The target is a DUF1484 family protein from Zoogloea sp., and the sequence used here may be a single domain of it. Its binding site is a largely helical surface rich in nonpolar side chains, with polar and charged groups scattered among them.

Target sequence: MNAKTSAAASISNDDIETCLTYCTQAFAQLEALLHVIKQQAPEHSITARLASLGEHLACEMENQVDCILEQLPAGDAITSEVTQ

Starting design, a minibinder of 94 residues: MGSIEEVLEEIKEVKEEAKKLFEEIIKKSKNPKEAVEKLVDLFKEFVLKLVKIADEYEDDEEDEEAIERIMEAIIRFAEKVIKGIKKLKKQANS

The binder meets the site with its second and third helices. All structures and binding effects here are computed, not measured, and may be mistaken. Each round makes a few swaps in the parent, the best design so far, and is compared with it. Swaps always refer to binder residues.

For E37D/A54V/E58F, the predicted outcome is a large loss of affinity. In helix 2 of the parent, E37 lies against target Y22, while A54 and E58 only graze the area around target I46. The variant has no reliable pose, so its contacts cannot be read. Bulkier side chains at 54 and 58 might crowd the target, but the swaps cannot be separated.

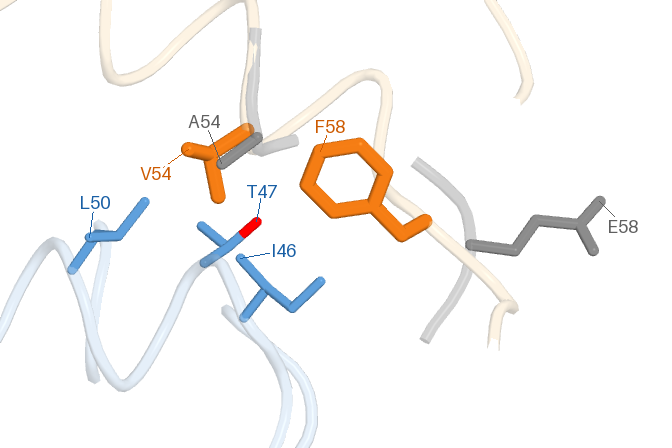
E58F and A54V near target I46, T47 and L50, with the variant laid onto the parent's pose; old side chains are gray, new ones orange and target residues blue. Dashes in these pictures mark polar contacts in a single prediction; a bond that most other predictions lack is treated as absent in the text.

If R76E/K89I is made, the binder is expected to bind much worse. Position 89, in helix 3, gives up a hydrogen bond to target Q71, keeps target I68 and reaches target I16 and L20. Binder I85 and L88 lose their packing nearby. Position 76 has no lasting target contact either way, so any effect of reversing its charge is probably indirect. The contacts do not settle the cause.

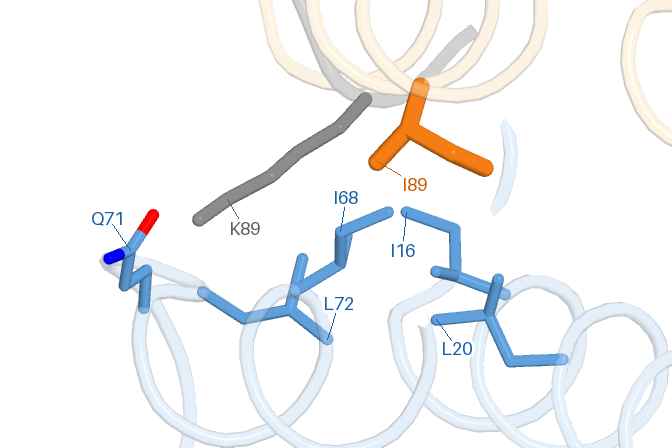
K89I with target I16, L20, I68, Q71 and L72.

The F43Y/D55S variant is predicted to bind better and becomes the parent. Y43 keeps an aromatic ring against target L30 and M61, though the contact with target F27 lapses. D55 only skims target T47, whereas S55 packs against it and makes a backbone hydrogen bond. A small, neutral residue may let this end of helix 2 sit closer, and binder V51 and Y57 do gain contacts with target L50 and I46, respectively. Either swap could be responsible.

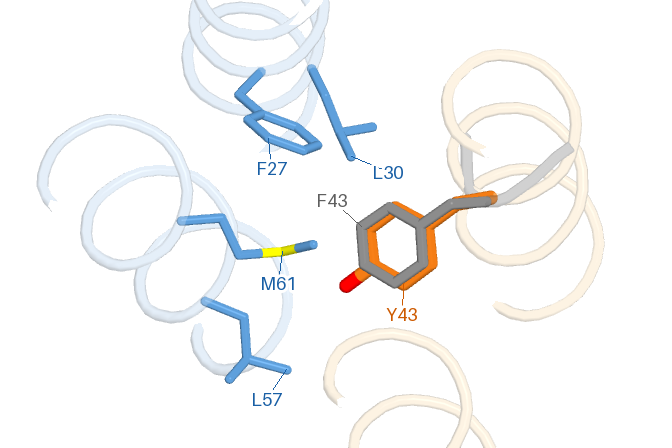
F43Y with target F27, L30, L57 and M61.

N31V/Y43K may leave the binder far weaker than the parent, according to the prediction. No trustworthy pose emerges. N31 is a loop residue with no stable hold on the target, while Y43 lies against target L30 and M61. Putting a charge into that greasy patch is the likelier problem, since burying lysine is costly.

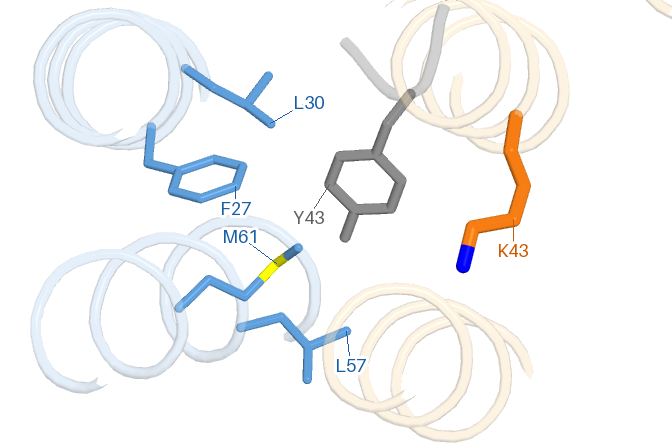
Y43K near target F27, L30, L57 and M61, with the variant laid onto the parent's pose.

Carrying E64P/M71V, the binder is predicted to be about as strong as the parent, which stays. P64 drops the salt bridge to target R49. The shorter V71 keeps target L53 but no longer reaches target R49 or L50. This part of helix 3 seems able to spare those contacts.

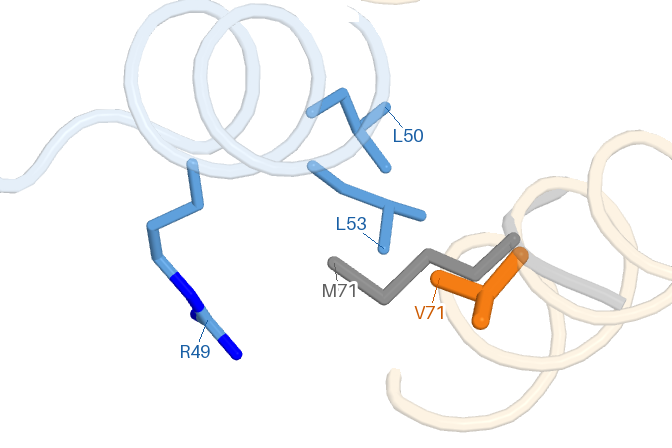
M71V with target R49, L50 and L53.

V36I/I67D gives a predicted loss of affinity. Position 36 rests on target C19 before and after. I67 packs against target I46 and R49, and D67 stays beside I46 while forming a salt bridge with R49. That bridge may not repay the cost of placing a carboxylate against a hydrocarbon side chain. Binder D41 and K44 also lose packing on target Y22 and A26, respectively.

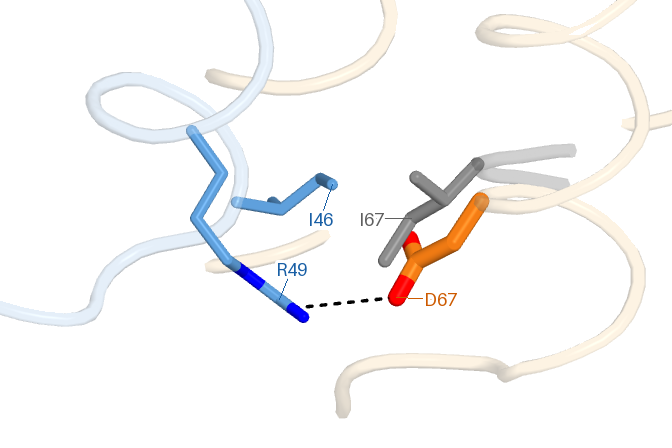
I67D with target I46 and R49.

With K33L/Y57H, the binder is expected to bind better, and both swaps are carried forward. K33 lies along target D15, T18 and C19. L33 lets go of T18 but adds target I11 and I16, and neighboring binder P32 also meets I11. Leucine plausibly suits this nonpolar cluster better than lysine does. H57 loses the tyrosine's contact with target I46, and its share in the result is unknown.

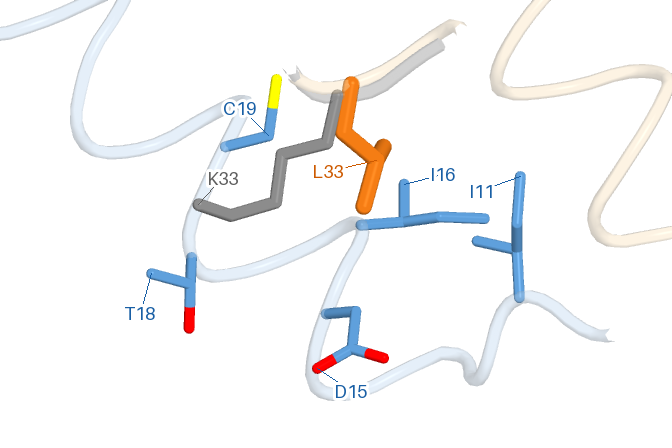
K33L with target I11, D15, I16, T18 and C19.

The E37S/I70A variant binds about as well in the model and is not kept. S37 retains target Y22 but falls short of target C19, and A70 still touches target L50. Both side chains shrink at no evident net cost, which suggests that neither position needs its bulk.

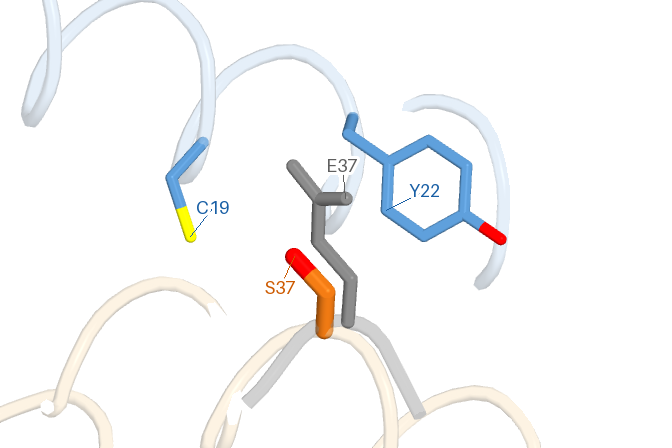
E37S with target C19 and Y22.

L48P/E62Y is predicted to make the binder much less potent, and the binder docks differently. L48 sits against target L30, whereas P48 makes no lasting contact. Y62, in a loop that was clear of the target, merely brushes target I46. Proline lacks the backbone NH needed within a helix, so distortion of helix 2 is a reasonable explanation.

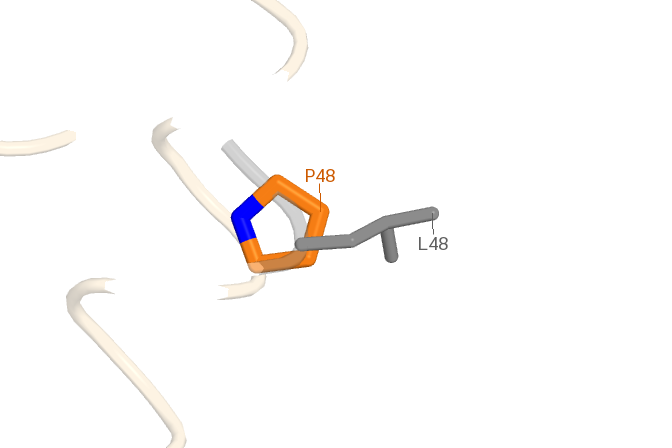
L48P, with the parent laid onto the variant's pose and no target residue close enough to be drawn.

Carrying E37L/I70L, the binder is probably no different from the parent in computed affinity, and the parent stays. L37 covers target C19 and Y22 as the glutamate does, and L70 takes over the contact with target L50. Together with the serine variant, this suggests that position 37 does not need its charge.

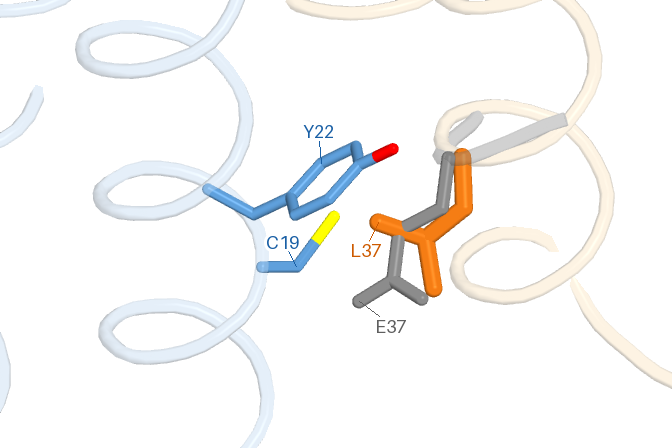
E37L with target C19 and Y22.

For K30P/I67L, the prediction is essentially no change in affinity, and neither swap is kept. Position 30 is in a loop and stays off the target, so proline there disturbs no interface helix. L67 meets target I46 and L50 just as I67 does, preserving a nonpolar contact that aspartate could not supply in the same way.

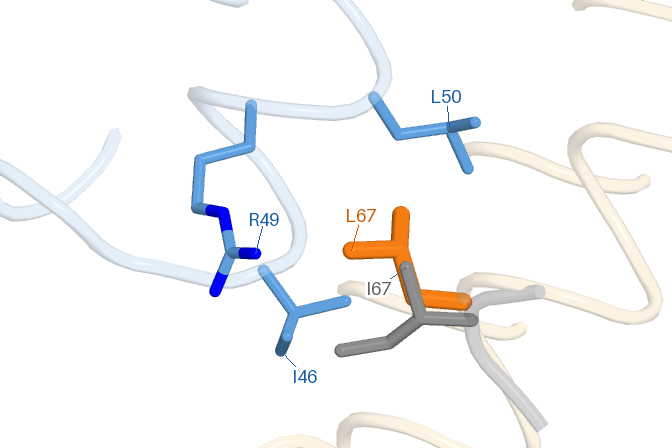
I67L with target I46, R49 and L50.

If V36I/I70L/K89V is made, the binder is expected to bind better, and this variant becomes the parent. I36 and L70 keep their respective contacts with target C19 and L50. V89 gives up the hydrogen bond to target Q71 and nestles against target L20 and I68, a setting that suits a compact hydrophobe. V36I and I70L have each appeared without a gain, which points toward K89V or the combination. However, the similar K89I fared badly alongside R76E, so a hydrophobe at 89 is no guarantee.

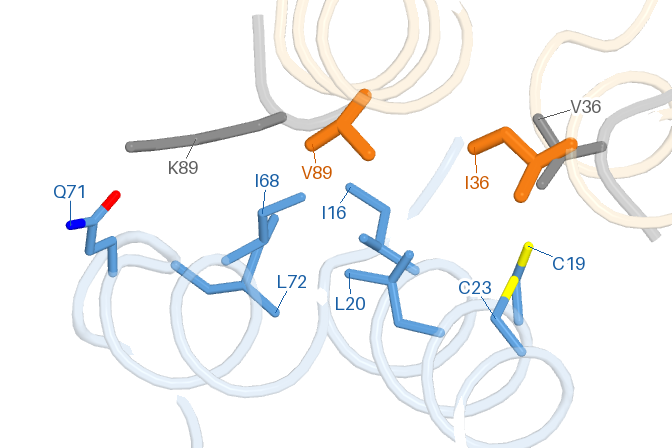
K89V and V36I with target I16, C19, L20, C23, I68, Q71 and L72.

The K44I/E64Q variant is predicted to bind about as well, so the parent stands. I44 keeps the lysine's contact with target L30 and adds target A26. Q64 has no charge for a salt bridge and only grazes target R49. Neither the extra packing nor the lost ion pair shows in the net result.

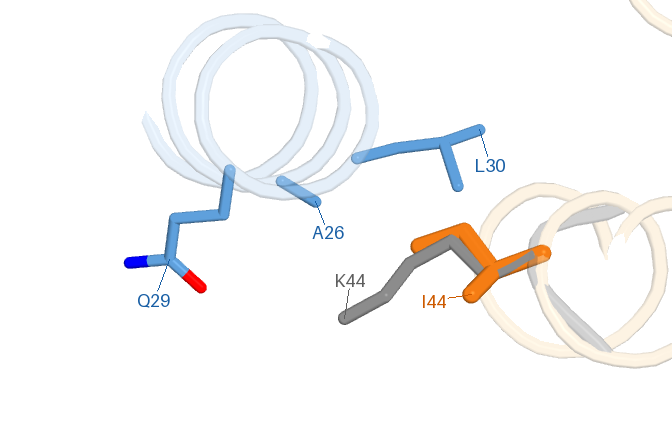
K44I with target A26, Q29 and L30.

K44S/E64R may leave the binder as potent as the parent, by prediction, and is set aside. Even serine at 44 touches target L30. R64 has no lasting contact with target R49, as might be expected of like charges. Proline, glutamine and arginine have all been tolerated at 64, perhaps because water competes with an exposed salt bridge and leaves it worth little.

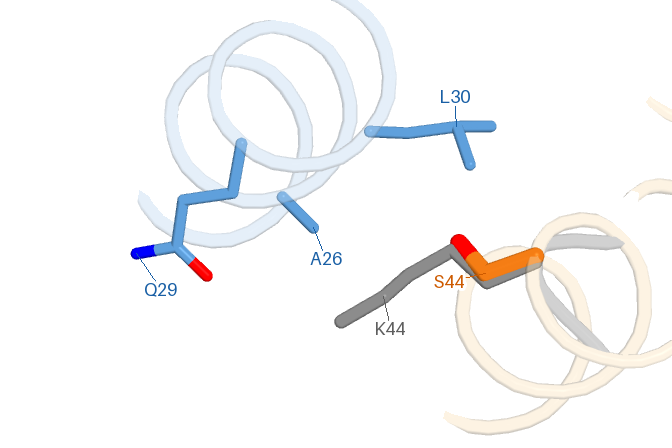
K44S with target A26, Q29 and L30.

Carrying I36S/L50W/V89F, the binder is predicted to be weaker than the parent. S36 only skims target C19 and C23, where isoleucine packs firmly on C19. Binder position 50 hardly reaches target L50 with either side chain. F89 adds target I16 and C19 to L20 and I68, yet binder V51, I67 and I74 lose contacts farther along the site. Lost packing at 36 or excess bulk at 50 or 89 could be responsible.

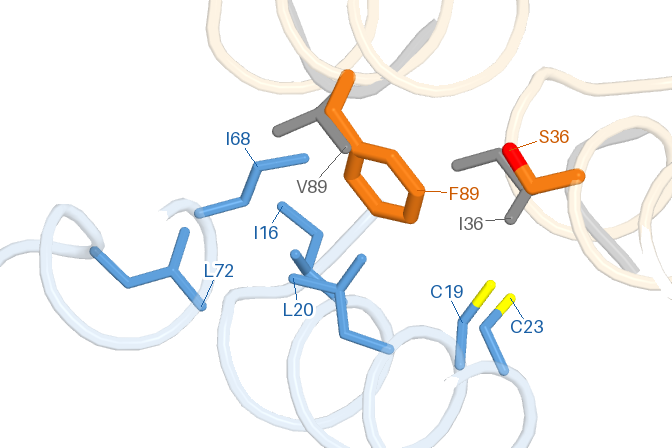
V89F and I36S with target I16, C19, L20, C23, I68 and L72.

N31D/L48M brings no real change in predicted affinity, and the parent is retained. D31 stays at the fringe, brushing target K4 and I11. M48 keeps target L33 and exchanges target L30 for I37. Methionine, unlike proline, is comfortable in a helix, which may explain why it can stand in for leucine.

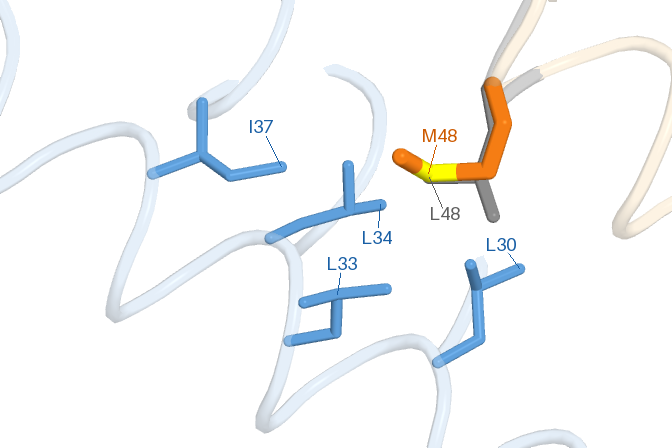
L48M with target L30, L33, L34 and I37.

With P32Y/L48V/I82M, the binder is expected to bind equally well, and the swaps are dropped. Y32 has a looser hold on target I11 than proline has, and V48 loses target L30 and scarcely reaches L33. M82 keeps target M61 and Q64 and extends to F27. These changes may offset one another, or each may matter little.

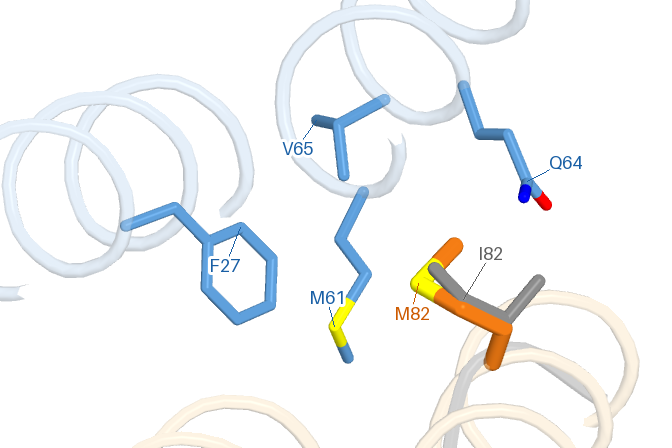
I82M with target F27, M61, Q64 and V65.

The L70F/I75W/S94Y variant is predicted to bind worse and is not kept. F70 adds target I46 to its contact with target L50, while binder I67 loses that leucine. W75 abandons the isoleucine's packing on target L53 and only grazes target L57. Y94, at the C terminus, loses a faint contact with target N2 and K4. Large rings may fit poorly along this stretch of helix 3, though no swap is tested alone.

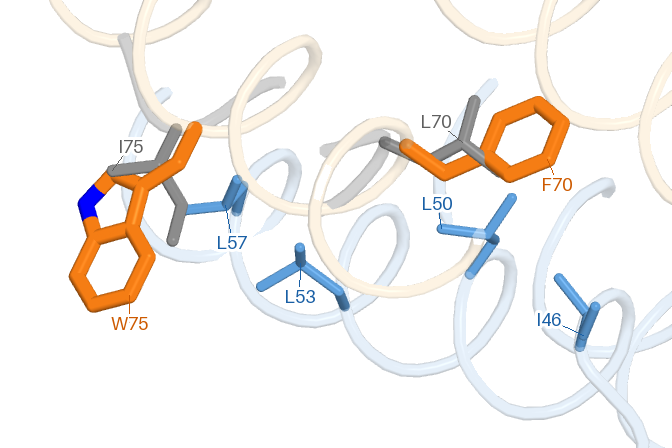
L70F and I75W with target I46, L50, L53 and L57.

The best design overall is the parent formed by V36I/I70L/K89V. It carries K33L/V36I/F43Y/D55S/Y57H/I70L/K89V relative to the start and is predicted to bind far better, with a confidently modelled interface.

Final design: MGSIEEVLEEIKEVKEEAKKLFEEIIKKSKNPLEAIEKLVDLYKEFVLKLVKIASEHEDDEEDEEAIERLMEAIIRFAEKVIKGIKKLVKQANS

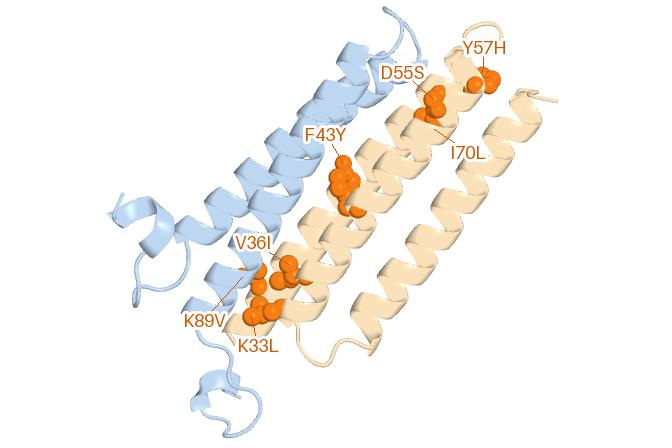
The whole final complex, with the target pale blue, the binder pale orange and side chains that differ from the start as orange spheres.

For this target, the predictions favor continuous nonpolar packing from two intact helices, although the paired and tripled swaps make single-position preferences tentative. At one end, they favor leucine at binder 33, isoleucine at 36 and valine at 89, covering target I11, I16, C19, L20 and I68. In the middle, they favor an aromatic at binder 43 against target F27, L30 and M61, supported by V40, an aliphatic residue or methionine at 48, and A78, V81 and I82. At the other end, binder 67, 70, 71, 74 and 75 present aliphatic side chains or methionine to target I46, L50, L53 and L57, while S55 and E58 hydrogen bond around target T47.

Binder 37, 44 and 64 accept varied side chains, and the salt bridge to target R49 appears dispensable. The predictions argue against charge at 43 or 67, proline in the middle of helix 2, serine at 36, and large aromatics at 50, 58, 70, 75 or 89. They also advise caution with A54V, E37D and R76E, each seen only in a variant with a large predicted loss.